# Shaping a nanobody against a HIT family protein

Our target was a HIT family protein from the Terrabacteria group, possibly just one domain of it. The site spanned two helical stretches, one near the end of the chain, and their neighbouring loops.

Target sequence: MAIVFLNKYPSLYGYVLVCPKEHREMVTGDFSPDEYLALQRVVYQIGEAVRKSVPAERVYILSLGSQQGNKHVHWHIAPLPPGVPFEDQQLAALSVNNGILDLSDEEMAAMADQIRANIEGL

Starting nanobody: QVQLVESGGGLVQAGGSLRLSCAASGFKNIGLAMYWYRQAPGKEREWVAAIDYSEIIKEYADSVKGRFTISRDNAKNTVYLQMNSLKPEDTAVYYCYVSDFDDYWGQGTQVTVSA

Here is the predicted structure of the unmutated complex.
Amino acid sequence: MAIVFLNKYPSLYGYVLVCPKEHREMVTGDFSPDEYLALQRVVYQIGEAVRKSVPAERVYILSLGSQQGNKHVHWHIAPLPPGVPFEDQQLAALSVNNGILDLSDEEMAAMADQIRANIEGL
Amino acid sequence: QVQLVESGGGLVQAGGSLRLSCAASGFKNIGLAMYWYRQAPGKEREWVAAIDYSEIIKEYADSVKGRFTISRDNAKNTVYLQMNSLKPEDTAVYYCYVSDFDDYWGQGTQVTVSA
């Protein structure tokens, strides 16, 4: 039903994307209520796994989309670490203008494994 | 039984060092992020440091950055806080914290830094 993967260009550690397997372009217009709620259960399960796996004061969950670039809908699950001043939180914290984290392929794989291991705790 | 047990607190003179330990047991999930918080008398509990399981992510509050180092020994399921260049302002009860299905706090260990 959904594909889950680490953001290749993350601005925050543990930043995950959740995508429906079937192509959808509009939230919520391209979903039935039951389809939407089933997907949101997956988003919840992944959000909890991320929250437990990386230092996080809170987790941002959002779906944006635009007519530019990839139109396939996806959900961002972005953990905000503790200690970020309020003016740098929310959308400011998600911006690639803050820089992209320099994680090796091995570090990305280890992080993905830890998040995956914590999904079954739901 | 989920348990977090802190140790290593004590009385130390300003400029000195202490190493705190937090032994974790009974958690259903492995690979959880672990945190240090502290609470000074009459103040709110504040975050100090955090670490992920693989030690890829180590985060520090600005007030301790450069002086404190967080680490962990996953074989012992224990997290450490090496506190150097201690100041009287670091005087507090230090708590270990883990979030799994619930929030778990240790009982705390007192650190007192004399002038």

All structures and binding effects here came from models, and none should be taken as an experimental finding. Numbering runs sequentially along each chain, without an antibody scheme. Each mutant was built from, and compared with, the best design so far, which we'll call the working design.

## 1. Position 56

We began in the binder's CDR2 with p.Ile56Lys, where isoleucine rested against target Glu107 and Met111. Introducing it brought a predicted decline in binding, and we kept isoleucine. The mutant could not be placed reliably. Lysine might have paired with the glutamate, but the hydrophobic contact apparently mattered more.

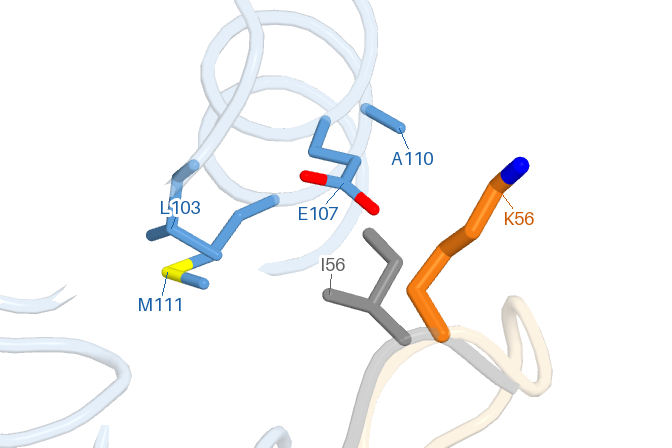
Binder change p.Ile56Lys beside target Leu103, Glu107, Ala110 and Met111, with the old side chain gray, the new one orange and target residues blue. Dashes in these pictures mark polar contacts in a single prediction; the text goes by what most predictions agree on, which may be fewer bonds.

## 2. Position 29

In CDR1, p.Asn29Glu replaced a residue that grazed target Lys52 and Asn118. This variant was predicted to bind far less strongly and was dropped. No dependable pose emerged, and such faint original contacts don't explain the loss.

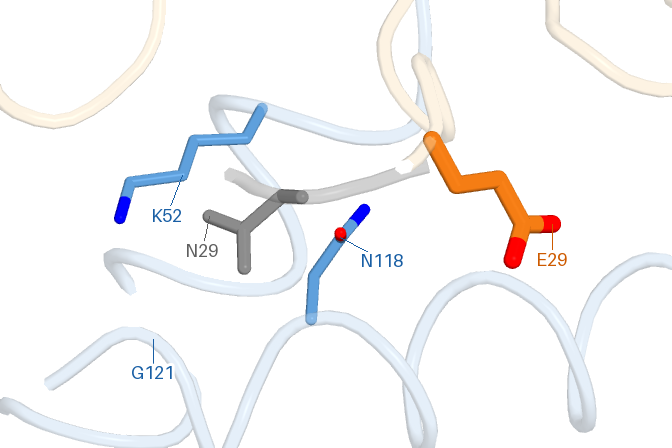
Change p.Asn29Glu, overlaid on the earlier pose, near target Lys52, Asn118 and Gly121.

## 3. Position 30

Next door, p.Ile30Arg replaced a side chain that only brushed target Asn118. With it, the binder ranked above the working design in predicted binding and took its place. Arginine found no lasting partner, so contacts don't explain the gain, though an exposed position may simply suit a charged residue.

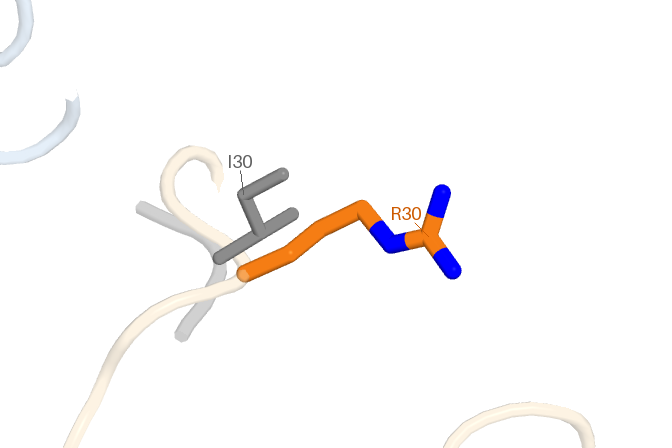
Change p.Ile30Arg, with no target residue close enough to draw.

## 4. Position 35

Then came p.Tyr35Met. The binder's tyrosine lay against target Pro55 and Pro82 and hydrogen-bonded to the backbone of Ala56. The change gave a large decline in modelled binding, so tyrosine stayed. The complex became uncertain, plausibly because methionine has neither a flat ring for the prolines nor a hydroxyl for the backbone.

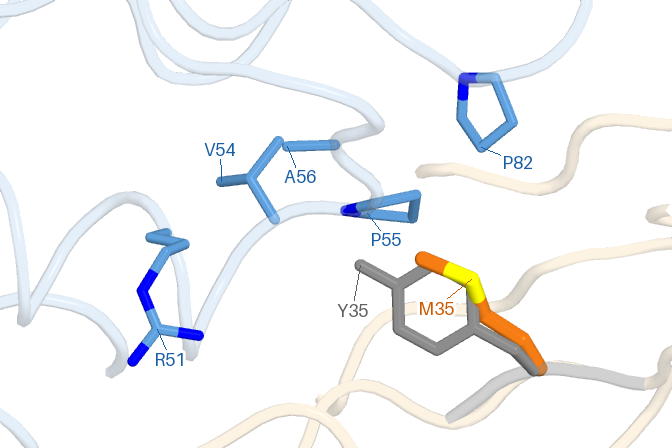
Change p.Tyr35Met, overlaid on the earlier pose, with target Arg51, Val54, Pro55, Ala56 and Pro82.

## 5. Positions 56 and 57

This CDR2 mutant combined p.Ile56Pro and p.Ile57Val. The first isoleucine touched target Glu107 and Met111, and the second nestled among Tyr13, Val54, Pro55 and Met111. The variant was expected to bind far less strongly, and we discarded it. It had no convincing pose. Proline may have distorted the loop, or valine underfilled the patch, but we couldn't separate the two.

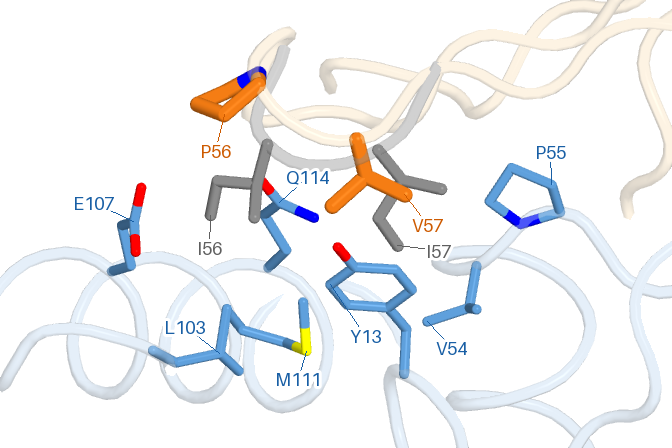
Changes p.Ile56Pro and p.Ile57Val, overlaid on the earlier pose, with target Tyr13, Val54, Pro55, Glu107 and Met111.

## 6. Position 32

Back in CDR1, p.Leu32Met altered a leucine lying against target Lys52. The prediction put this binder far below the working design, so leucine remained. Its placement was unreliable. Perhaps a branched side chain supported the lysine's hydrocarbon stem better than a flexible one could.

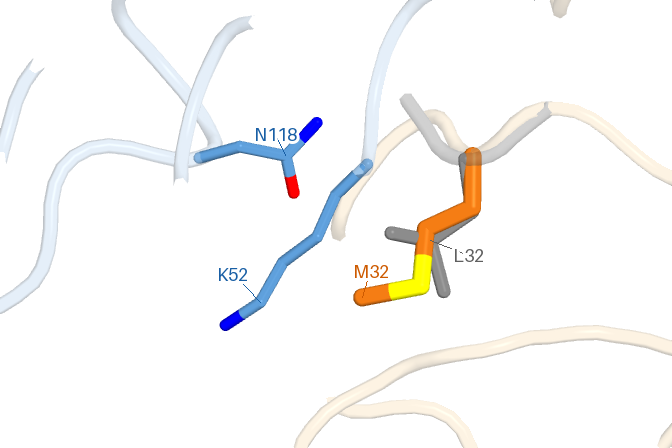
Change p.Leu32Met beside target Lys52 and Asn118.

## 7. Position 101

In CDR3, p.Phe101Val removed a ring that leaned on the target's last residue, Leu122. Introducing it improved predicted binding, and we carried it forward. Valine merely skimmed target Lys52. The ring's contact was evidently dispensable, although the contacts don't show why less bulk helped.

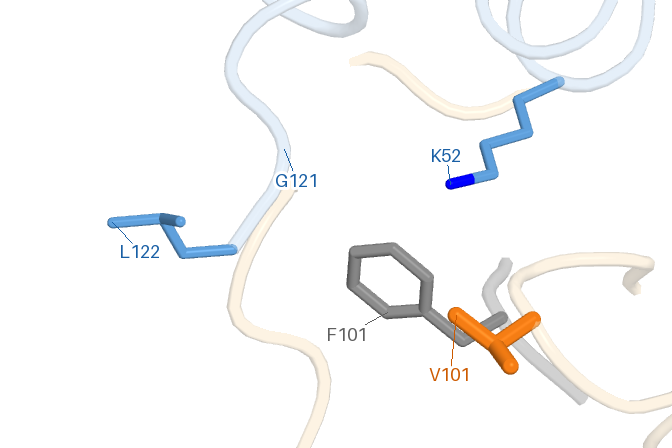
Change p.Phe101Val near target Lys52, Gly121 and Leu122.

## 8. Positions 31 and 54

Here p.Gly31Lys in CDR1 accompanied p.Ser54Asn in CDR2. The glycine backbone hydrogen-bonded to target Asn118, while serine bonded to Gln114 through both backbone and side chain. The variant was computed to bind more strongly and became the working design.

Those bonds survived. Binder Lys31 added a salt bridge to target Asp113 and lay along Gln114 and Ala117, while binder Asn54 touched target Ala110 and hydrogen-bonded to its backbone. Elsewhere, binder Asp52 settled against target Gln114 and binder Ile56 against Tyr13, though binder Asp100 neared the like-charged target Glu120. A broader grip on the helix probably helped, but neither change could be credited alone.

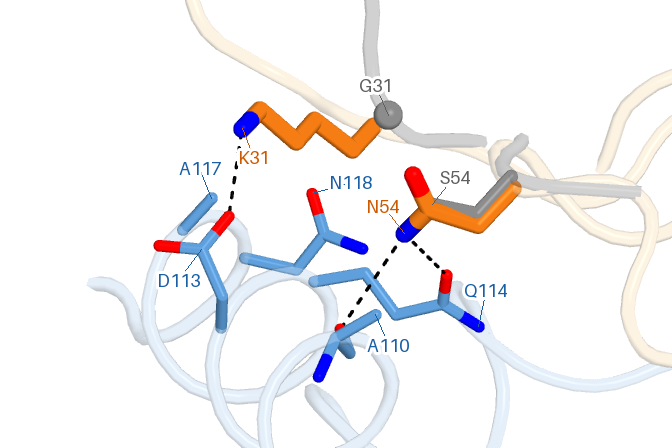
Changes p.Gly31Lys and p.Ser54Asn with target Ala110, Asp113, Gln114, Ala117 and Asn118.

## 9. Position 33

With p.Ala33Ser we came to a CDR1 alanine that paired backbone to backbone with target Lys52 and touched Val54 and Pro55. This binder ranked far below the working design in predicted binding and was set aside. No trustworthy pose remained, perhaps because a hydroxyl is costly to bury against nonpolar neighbours.

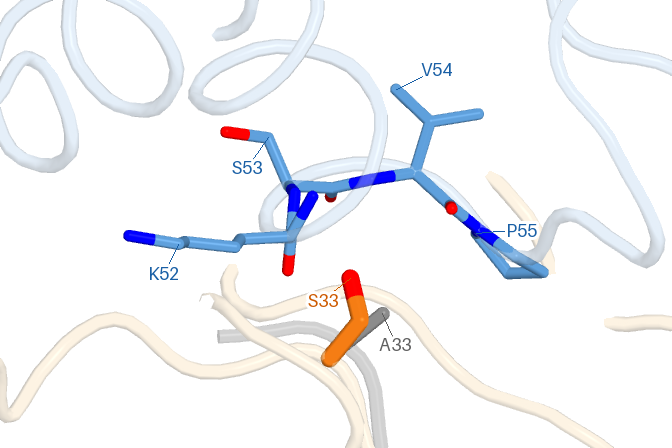
Change p.Ala33Ser, overlaid on the earlier pose, with target Lys52, Ser53, Val54 and Pro55.

## 10. Position 52

In CDR2, p.Asp52Gly removed a side chain that pressed against target Gln114 and hydrogen-bonded to it. The result was a steep decline in computed binding, so aspartate stayed. Glycine only grazed target Ser53 and Pro55. Binder Glu59 reached target Pro81, but binder Asn54 lost hold of Ala110, suggesting that the aspartate also positioned its loop.

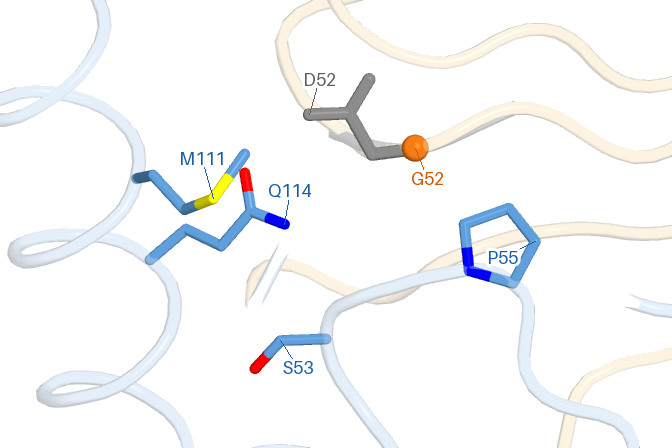
Change p.Asp52Gly with target Ser53, Pro55, Met111 and Gln114.

## 11. Position 28

The change p.Lys28Thr concerned a CDR1 residue with no persistent target contact. The variant was predicted to bind about as strongly, and the working design stood. Threonine found no partner either, which probably explains the tolerance, although binder Arg30 came near the like-charged target Lys52.

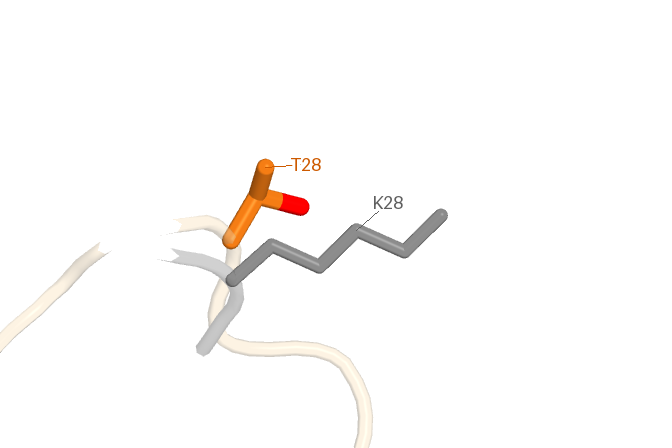
Change p.Lys28Thr, with no target residue near enough to show.

## 12. Positions 57 and 99

Next, p.Ile57Thr was paired with p.Ser99Asn. The CDR2 isoleucine met target Tyr13, Val54, Pro55 and Met111, and the CDR3 serine hydrogen-bonded to target Arg51. With both, the binder fell far below the working design in modelled binding, and neither was kept. The pose was uncertain. Polarity in the hydrophobic patch was a plausible cause, but so was a disturbed bond to Arg51.

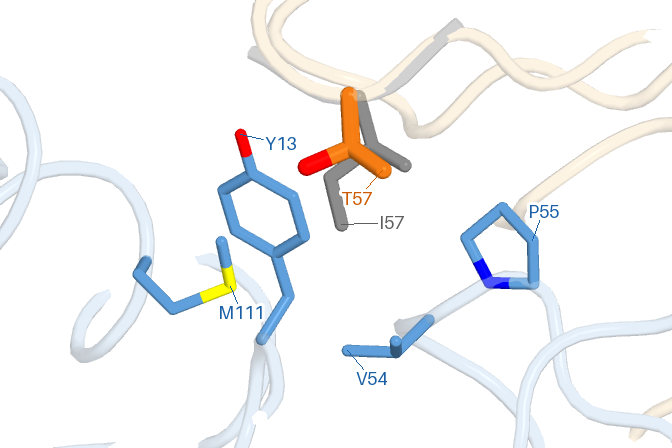
Change p.Ile57Thr, overlaid on the earlier pose, among target Tyr13, Val54, Pro55 and Met111.

## 13. Position 53

By now, the CDR2 tyrosine replaced in p.Tyr53Ser had only a light touch on target Gln114. Introducing serine caused a large predicted decline in binding, so we retained tyrosine.

The serine hydrogen-bonded to the backbone of target Ser53, and both bonded to and rested on Gln114. Binder Glu59 also met target Pro81. However, binder Lys31, Asp52 and Asn54 lost their packing against target Ala117, Gln114 and Ala110, respectively. The new bonds seemingly came at the expense of the wider fit along the helix.

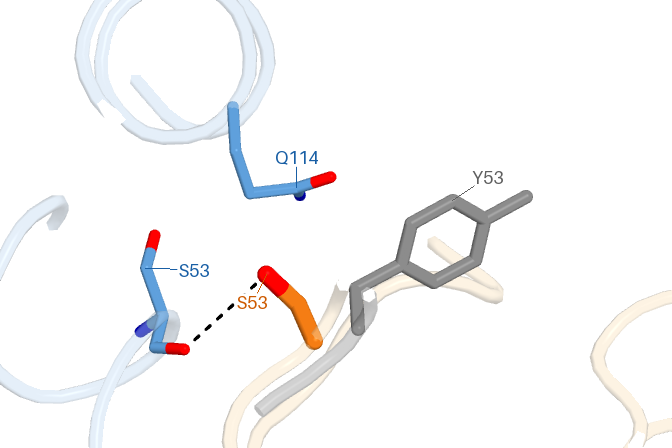
Binder change p.Tyr53Ser beside target Ser53 and Gln114.

## 14. Position 52

The change p.Asp52Gln lengthened and neutralized the binder side chain that bonded to and leaned on target Gln114. This variant was expected to bind far less strongly and went no further. It could not be placed with any certainty. Hydrogen-bonding ability alone was apparently insufficient without aspartate's length or charge.

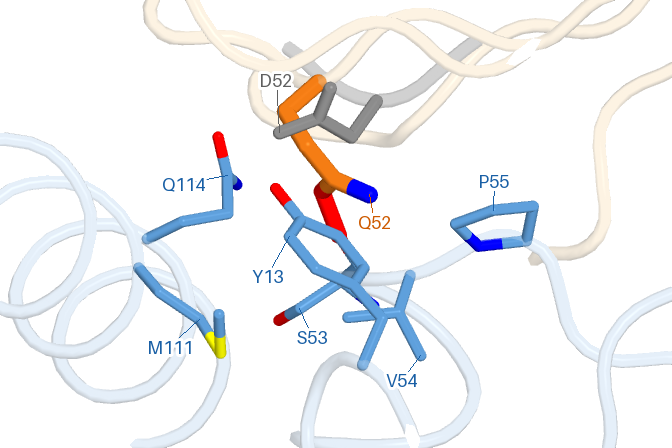
Change p.Asp52Gln with target Tyr13, Ser53, Val54, Pro55, Met111 and Gln114.

## 15. Positions 52 and 53

Together, p.Asp52Asn and p.Tyr53Phe altered the binder aspartate held against target Gln114 and the tyrosine that brushed it. The prediction ranked this binder below the working design, which we kept.

Asn52 preserved the hydrogen bond, and Phe53 and Asn54 rested on Gln114. But binder Asn54 lost its backbone bond to that glutamine and its hold on target Ala110. Keeping similar shapes may have limited the damage, though we couldn't assign it to either change.

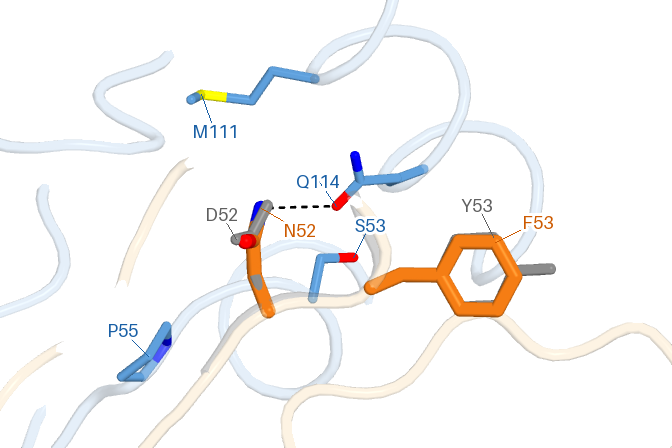
Changes p.Asp52Asn and p.Tyr53Phe with target Ser53, Pro55, Met111 and Gln114.

## 16. Position 52

With p.Asp52Tyr, an aromatic ring replaced the binder's short, acidic partner for target Gln114. What we got was a large decline in predicted binding, so aspartate remained. No reliable pose was found. The ring may have crowded the interface, consistent with a position particular about size and chemistry.

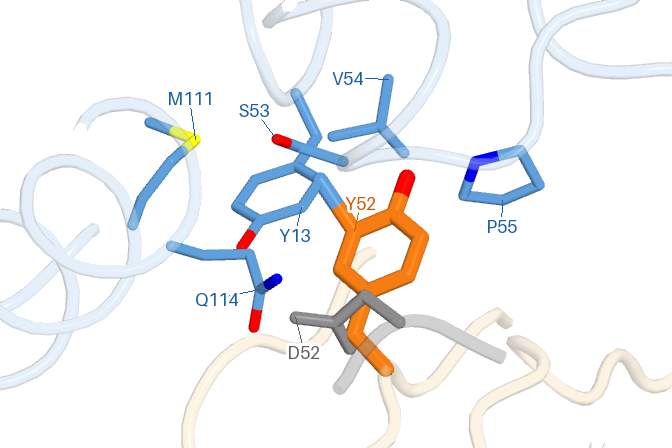
Change p.Asp52Tyr with target Tyr13, Ser53, Val54, Pro55, Met111 and Gln114.

## What this target wants

The best design came from mutant 8 and carried p.Ile30Arg, p.Gly31Lys, p.Ser54Asn and p.Phe101Val. It ranked far above the start in predicted binding, with a confidently modelled interface.

Final nanobody: QVQLVESGGGLVQAGGSLRLSCAASGFKNRKLAMYWYRQAPGKEREWVAAIDYNEIIKEYADSVKGRFTISRDNAKNTVYLQMNSLKPEDTAVYYCYVSDVDDYWGQGTQVTVSA

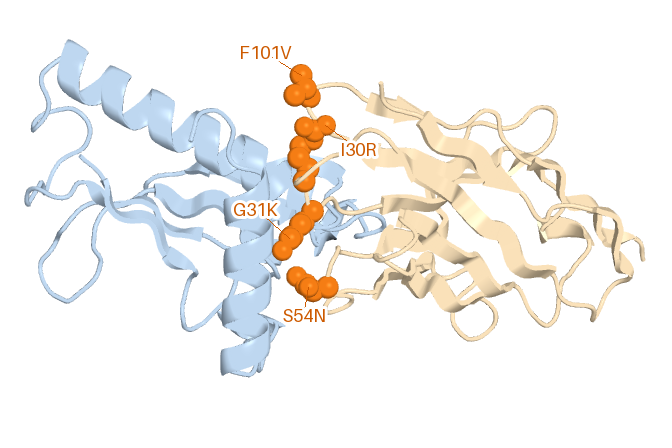
The final complex, with the target pale blue, the binder pale orange and side chains that differ from the start as orange spheres.

The predictions favored close, largely nonpolar cover for target Tyr13, Val54, Pro55, Pro82 and Met111. The binder supplied it through small Ala33, aromatic Tyr35 and branched Ile56 and Ile57, supported by Trp47 and Ala50, neither of which was varied. At target Arg51 and Lys52, the models retained binder Leu32 for packing, Ser99 for hydrogen bonding and acidic Asp100 for a salt bridge.

Along the target helix from Ala110 to Asn118, they favored polar partners: a short, acidic residue at binder position 52 and, tested only together, a long, positive one at 31 with an amide at 54. They also preferred binder Asn29 and Tyr53 despite their faint contacts, along with arginine at 30 and valine at 101.

They argued against adding polarity to the hydrophobic patch, putting methionine at binder positions 32 or 35, resizing binder Asp52, and gaining local hydrogen bonds at the cost of the broader fit along the helix.